The target is a CheW-like domain-containing protein from Desulfuromonadales.

Target sequence: MEQLLTFCLGGELYGLEIAHIQEVVEAPPLYTIPRAPAAMPGALNFHGSILPVLDLAAFLDFAPGKRDARVLVLSPAVAHLALAVTALRGVVPFAPESLLPTREEQTRESCIRAVLTQGREMINLLDLKTLLGRLESL

Starting minibinder sequence: MKLKLDKYKIKFDSEERIDEKGNKYLEVDAYVEDEDGEYFFLGTMELYFNQLFKHSKTMTEFFSKYFN

This is the structural model for those sequences.
Amino acid sequence: MEQLLTFCLGGELYGLEIAHIQEVVEAPPLYTIPRAPAAMPGALNFHGSILPVLDLAAFLDFAPGKRDARVLVLSPAVAHLALAVTALRGVVPFAPESLLPTREEQTRESCIRAVLTQGREMINLLDLKTLLGRLESL
Amino acid sequence: MKLKLDKYKIKFDSEERIDEKGNKYLEVDAYVEDEDGEYFFLGTMELYFNQLFKHSKTMTEFFSKYFN
């Protein structure tokens, strides 16, 4: 059974497969780049590598709000990037067969590739491919 | 110069620019501050908002020229 790290963006619950996360860093110092977009609060020093931080809530146009002090460093196989979220929640197991895929148009707009129901909660599975593709659009 | 980055604080300064095709970018000056409070200018990066995240290792590659 695979695992998701769950977190909130605004008031909505999201998840990301643990395999894509190298480390969760507690309250790292962020080095601000003046005039950078609100979605880029700064960069951090991760074991000698300087990684930009992407504020997911800001990037996905959620209303301004709190940002968790913990930062999700992505596996370098995915990107040299760290993600900030509204609030970290926890780790939940899932079976890939239990995912309800989203339609292509919805995925492209929302960066959600599937939905998982856990009890009364719905978890939006973040699509890193779509997210990274949107960061590249001119 | 091959210094260990963990002994330094990083500081950025920037200005918005527009290239010949009308695309906005940041001209970012990078500095390090040593333990004695001395600032050292490292160099300048051109960071396009979308390219900054597409090539998320751009900052790592920039700093690797100066640090181990």

All structures and outcomes here come from computation, and none from experiment.

## Trial 1: Position 10

Next to the running best, here the starting design, the variant with I to P at position 10 is predicted to bind about equally well. In the binder's first strand, I10 rests against target Y31 and I50, and proline keeps both contacts. A compact nonpolar ring seems to serve as well as isoleucine. The mutation is not kept.

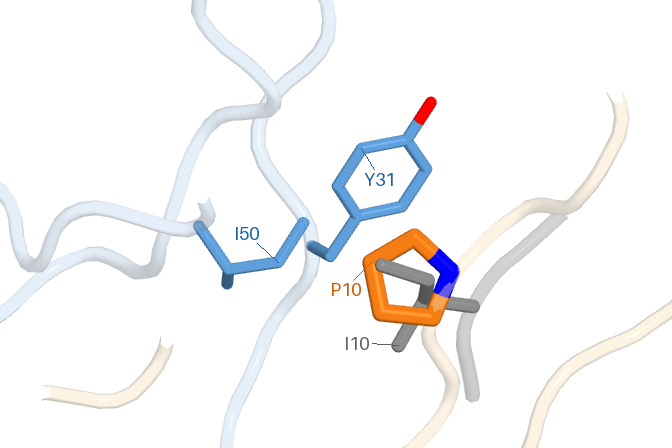
I to P at position 10 beside target Y31 and I50, with the old side chain gray, the new one orange and target residues blue. These views use one predicted model apiece and draw its polar contacts as dashes; only those that persist from model to model count as bonds in the text.

## Trial 2: Position 14

For S to E at position 14, the computed outcome against the running best is strongly negative for binding. Binder S14 hydrogen-bonds to the backbone of target P34, while its own backbone bonds to target R35. With glutamate, the model finds no reliable placement for the binder. The longer, charged side chain probably cannot fit so close to this target loop, and S14 stays.

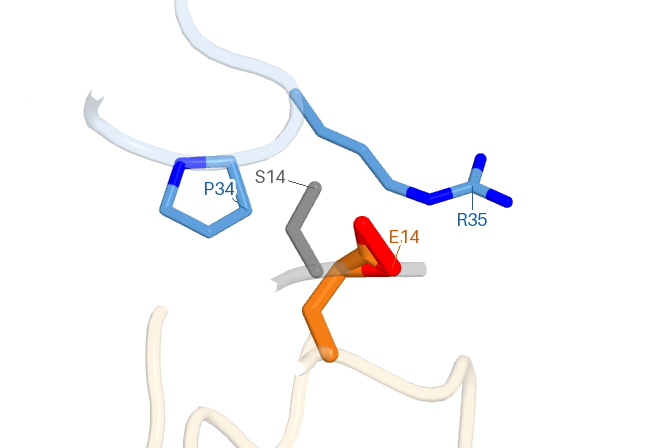
S to E at position 14, with target P34 and R35.

## Trial 3: Position 10

I to Y at position 10 is a predicted loss for binding. Tyrosine still touches target Y31 but trades target I50 for N45. Since isoleucine and proline both reach I50 in this design, the large ring may simply fit the space less well. The starting design remains the running best.

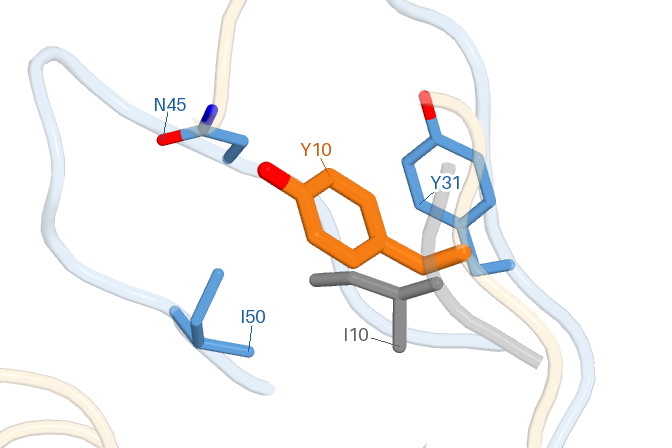
I to Y at position 10, with target Y31, N45 and I50.

## Trial 4: Positions 13 and 51

From what the model says, D to P at position 13 with Q to S at position 51 likely diminishes binding greatly. Binder D13 only grazes target P34, as Q51 does target L135, yet the variant has no dependable bound structure. Proline might distort the first strand, but the two effects cannot be separated. Neither mutation is kept.

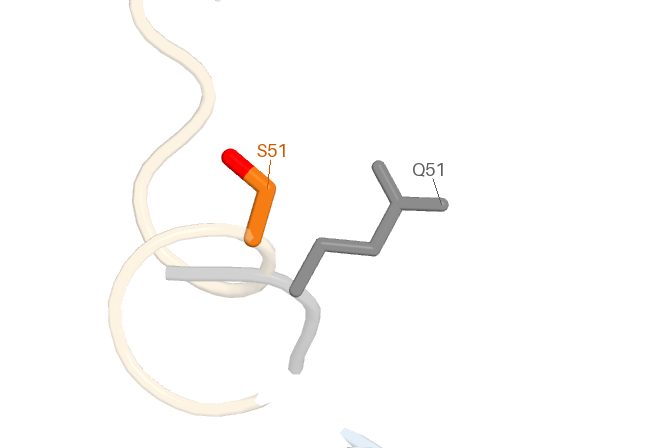
Q to S at position 51, with no target residue near enough to be drawn.

## Trial 5: Positions 10 and 53

With I to P at position 10 and F to L at position 53, the binder ranks far above the running best in predicted binding. P10 touches target Y31 but no longer I50. In the binder's helix, F53 lies against target M40, L54, L81 and L135. Leucine keeps L81 and L135, reaches L132 and E136, and forms a backbone-to-backbone hydrogen bond with L135. Nearby, the backbone of binder N50 now bonds to those of target E136 and S137.

Proline alone is neutral in trial 1, so the gain probably comes from leucine, although the two may cooperate. The smaller hydrophobic side chain may let the binder's backbone approach the target's C-terminal tail. Both mutations are carried forward.

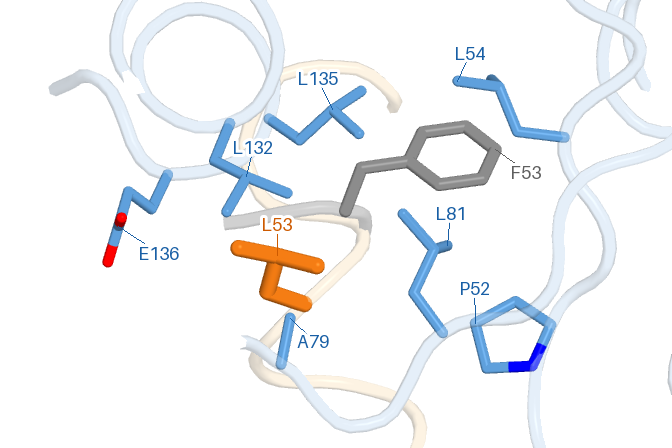
F to L at position 53, with target residues including L54, L81, L132, L135 and E136.

## Trial 6: Position 55

Under H to F at position 55, modelled binding to the target is better. Binder H55 makes no lasting contact, whereas phenylalanine settles against target I33, M40, A43 and P52. Binder F12 also gains target A43, although binder L47 and F67 lose contacts. This target patch is nonpolar, which plausibly favors a hydrophobic ring over polar histidine. F55 joins the running best.

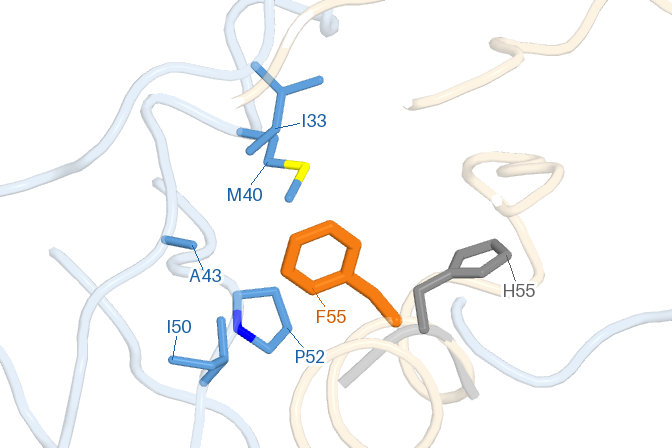
H to F at position 55, with target I33, M40, A43, I50 and P52.

## Trial 7: Position 13

Next to the running best, the variant with D to V at position 13 is predicted to bind worse. Aspartate skims target P34 and R35, and valine skims only P34, which hardly explains the result. The cost may be indirect: despite some gains elsewhere, binder F55 loses target A43 and P52, and binder F12 also loses A43. D13 stays.

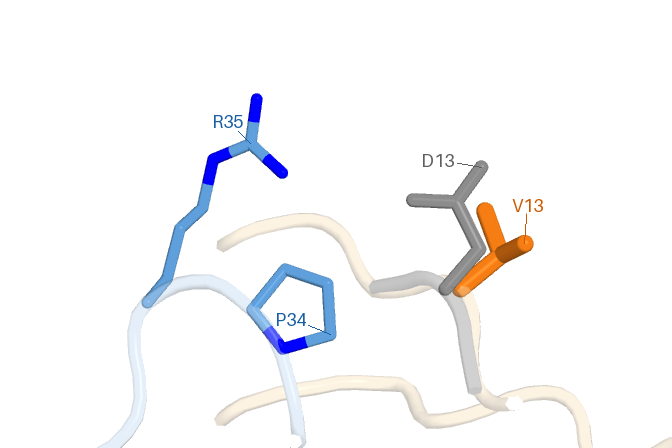
D to V at position 13, with target P34 and R35.

## Trial 8: Positions 53 and 56

For L to I at position 53 with S to Y at position 56, the computed outcome is strongly negative for binding. Isoleucine reaches target L138 but gives up L81, L132 and the backbone bond with L135. Binder S56 hydrogen-bonds to the backbone of target I50; tyrosine bonds instead to that of H80 and lies against M40, P52 and L81.

The whole binder shifts, perhaps to accommodate the ring or isoleucine's branching near the backbone. Either mutation could be responsible, and both are dropped.

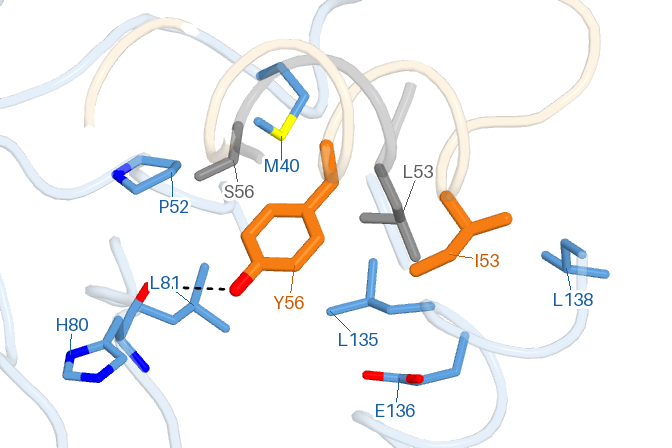
L to I at position 53 and S to Y at position 56, with the old binder laid onto the new pose near target M40, P52, H80, L81 and L135.

## Trial 9: Position 8

Y to F at position 8 is a predicted gain for binding. Y8, in a binder loop, has no consistent contact with the target. F8 nestles against target N45, G48 and I50, and its backbone hydrogen-bonds to N45. The neighboring loop residues engage too: binder L5 forms a backbone-to-backbone bond with target G48, and binder D6 hydrogen-bonds to target H47.

Removing the hydroxyl probably makes the ring easier to bury, drawing the loop onto the target. F8 is carried forward.

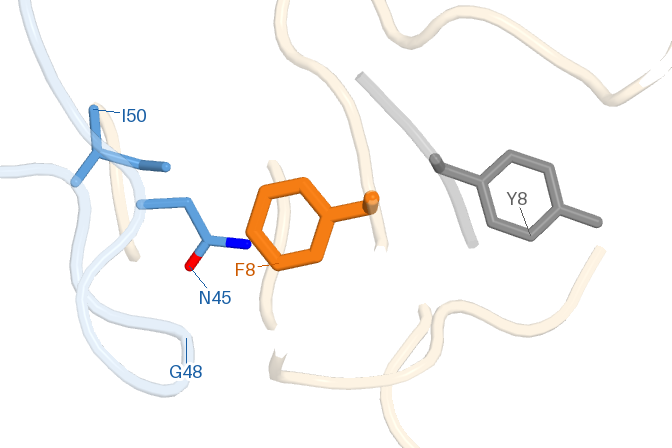
Y to F at position 8, with target N45, G48 and I50.

## Trial 10: Position 51

From what the model says, Q to I at position 51 likely diminishes binding sharply. Both side chains merely brush the target's tail around L135 to L138, so local contacts do not explain the drop. Elsewhere, the hydrogen bonds just gained by binder L5, D6 and F8 disappear. Q51 stays.

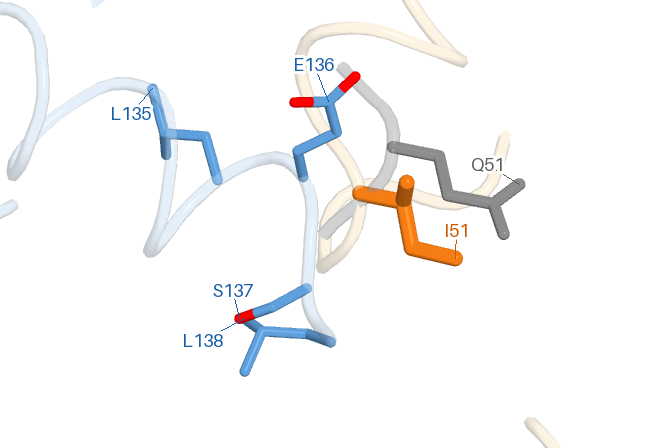
Q to I at position 51, with target L135, E136, S137 and L138.

## Trial 11: Position 67

With F to N at position 67, the binder ranks far below the running best in predicted binding. Binder F67 covers target G48, while asparagine holds no stable contact. Glycine leaves its backbone exposed, a surface that likely suits a flat ring better than a small polar amide. The same L5, D6 and F8 bonds are lost, suggesting that F67 helps seat that binder loop. F67 is retained.

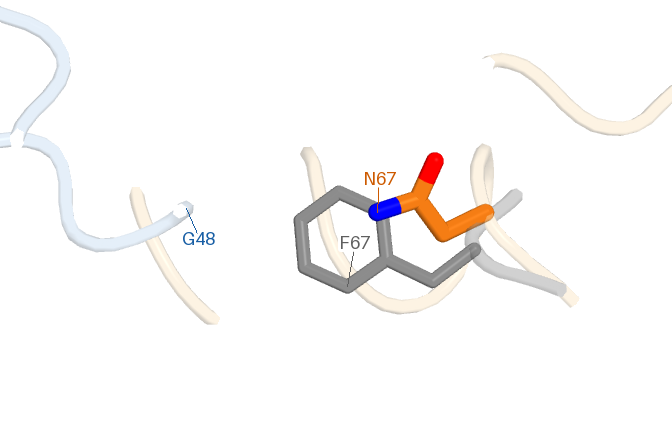
F to N at position 67, with target G48.

## Trial 12: Position 9

Under K to I at position 9, binding is expected to be worse. Both residues lean on target Y31, so that contact does not distinguish them. The binder loop again loses hydrogen bonds to target N45, H47 and G48, possibly because branched isoleucine prefers a different backbone shape. K9 stays.

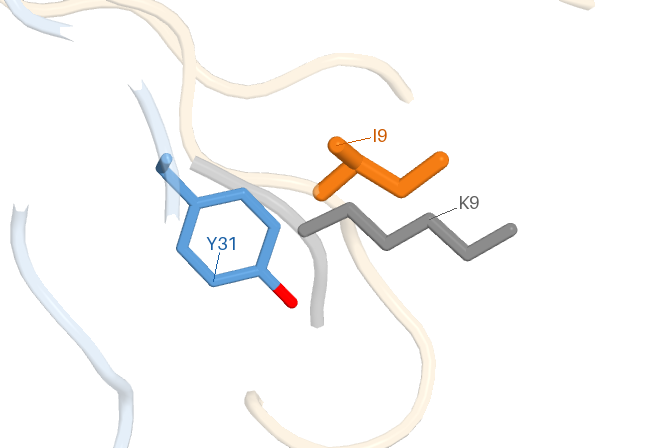
K to I at position 9, with target Y31.

## Trial 13: Positions 14 and 53

Next to the running best, the variant with S to F at position 14 and L to I at position 53 is predicted to bind far worse. The mutations disturb two sites: binder S14 bonds to target P34 and R35, and binder L53 sits among target L81, L132 and L135. No trustworthy complex emerges, so new contacts cannot be read. Bulk at position 14 is a plausible cause, as in trial 2, but isoleucine may contribute. Neither is kept.

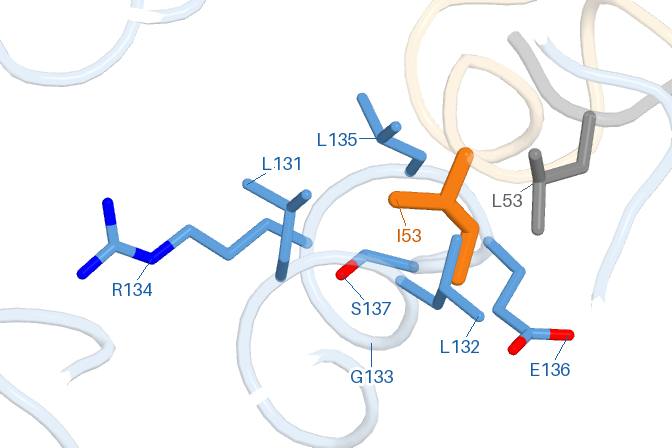
L to I at position 53, with the variant laid onto the earlier design's pose beside target L131 through S137.

## Trial 14: Position 53

For L to K at position 53, the computed outcome is strongly negative for binding. Lysine forms a salt bridge with target E136 but abandons L81, L132 and L135, including the backbone bond. The distant binder loop around F8 also loses hydrogen bonds. A charge pair apparently cannot replace leucine's fit in this hydrophobic site, and L53 stays.

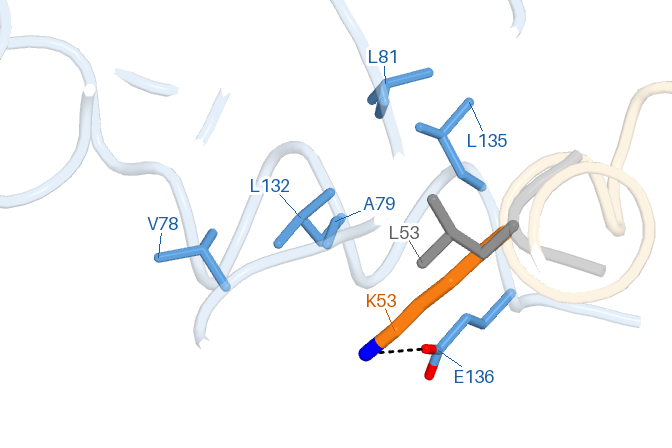
L to K at position 53, with target residues including L81, L132, L135 and E136.

## Trial 15: Position 12

F to L at position 12 is a large predicted loss for binding. Binder F12 spans target Y31, I33 and A43, whereas leucine reaches only I33. Binder L5 also loses its bonds to target N45 and G48. The same substitution that appears helpful at position 53 seems here to leave a broad surface underfilled. F12 is retained.

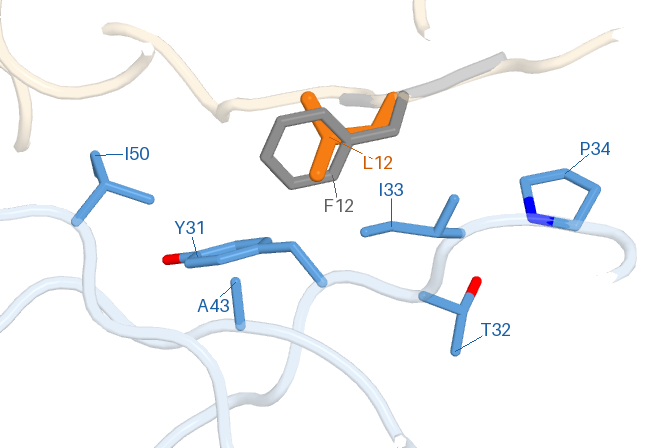
F to L at position 12, with target residues including Y31, I33 and A43.

## Trial 16: Positions 13 and 63

From what the model says, D to E at position 13 with F to D at position 63 likely diminishes binding greatly. Position 13 remains at the fringe, near target P34. Binder F63 presses against target I50, a contact that aspartate loses, and the binder's loop around F8 loosens. Placing a charge beside I50 is a likely cost, but neither mutation is tested alone, and trial 7 shows that position 13 can matter. Both are dropped.

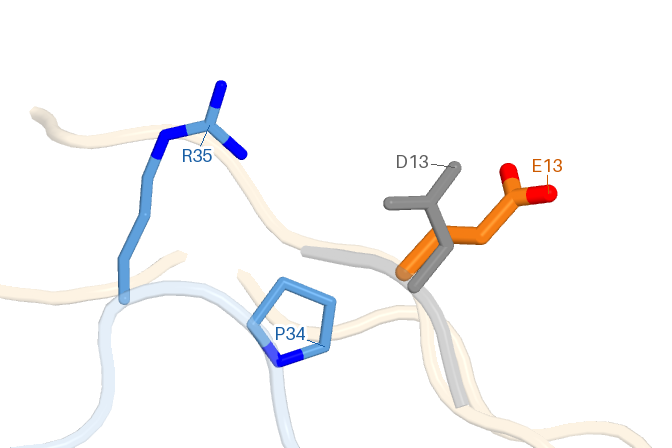
D to E at position 13, with target P34 and R35.

## Trial 17: Positions 8 and 49

With F to W at position 8 and F to I at position 49, the binder ranks far below the running best in predicted binding. Tryptophan keeps none of F8's contacts with target N45, G48 and I50. At position 49, isoleucine retains target P37 and F59 but loses A39 and L54. One side chain may be too large and the other too small, though their shares are unknown. Neither is kept.

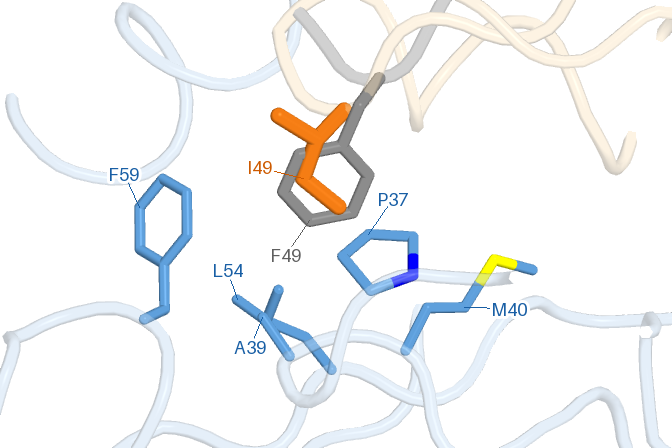
F to I at position 49, with target P37, A39, M40, L54 and F59.

## What the predictions favor

The best design overall comes from trial 9 and is predicted to bind far better than the start, with a confidently modelled interface. It carries Y to F at position 8, I to P at position 10, F to L at position 53 and H to F at position 55.

Final sequence: MKLKLDKFKPKFDSEERIDEKGNKYLEVDAYVEDEDGEYFFLGTMELYFNQLLKFSKTMTEFFSKYFN

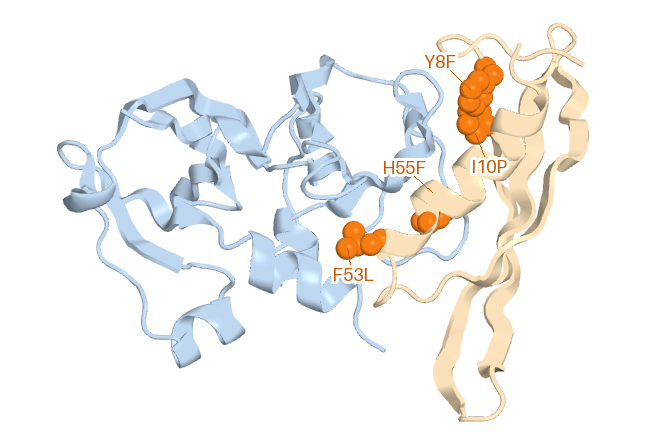
The final complex, with the target pale blue, the binder pale orange and side chains that differ from the start as orange spheres.

The predictions favor hydrophobic side chains sized to each target patch. Leucine suits binder position 53, against target L81, L132 and L135. Phenylalanine suits positions 12 and 55, around target I33 and A43, and positions 8 and 67, over target G48. Binder F49 and F63 also look worth keeping, though each is changed only alongside another mutation. Position 10 accepts isoleucine or proline.

Hydrogen bonds, mostly involving backbone, surround this packing. The favored design keeps a small serine at position 14 against target P34 and R35, binder N50 along the target's tail, and the binder loop from L5 to F8 against target N45, H47 and G48.

The predictions disfavor charge at position 53, a small polar residue at 67, a smaller side chain at 12, and added bulk at 8, 10 or 14. They also disfavor the branched hydrophobic replacements tried at 9, 13 and 51, where local contacts change little but contacts elsewhere are lost.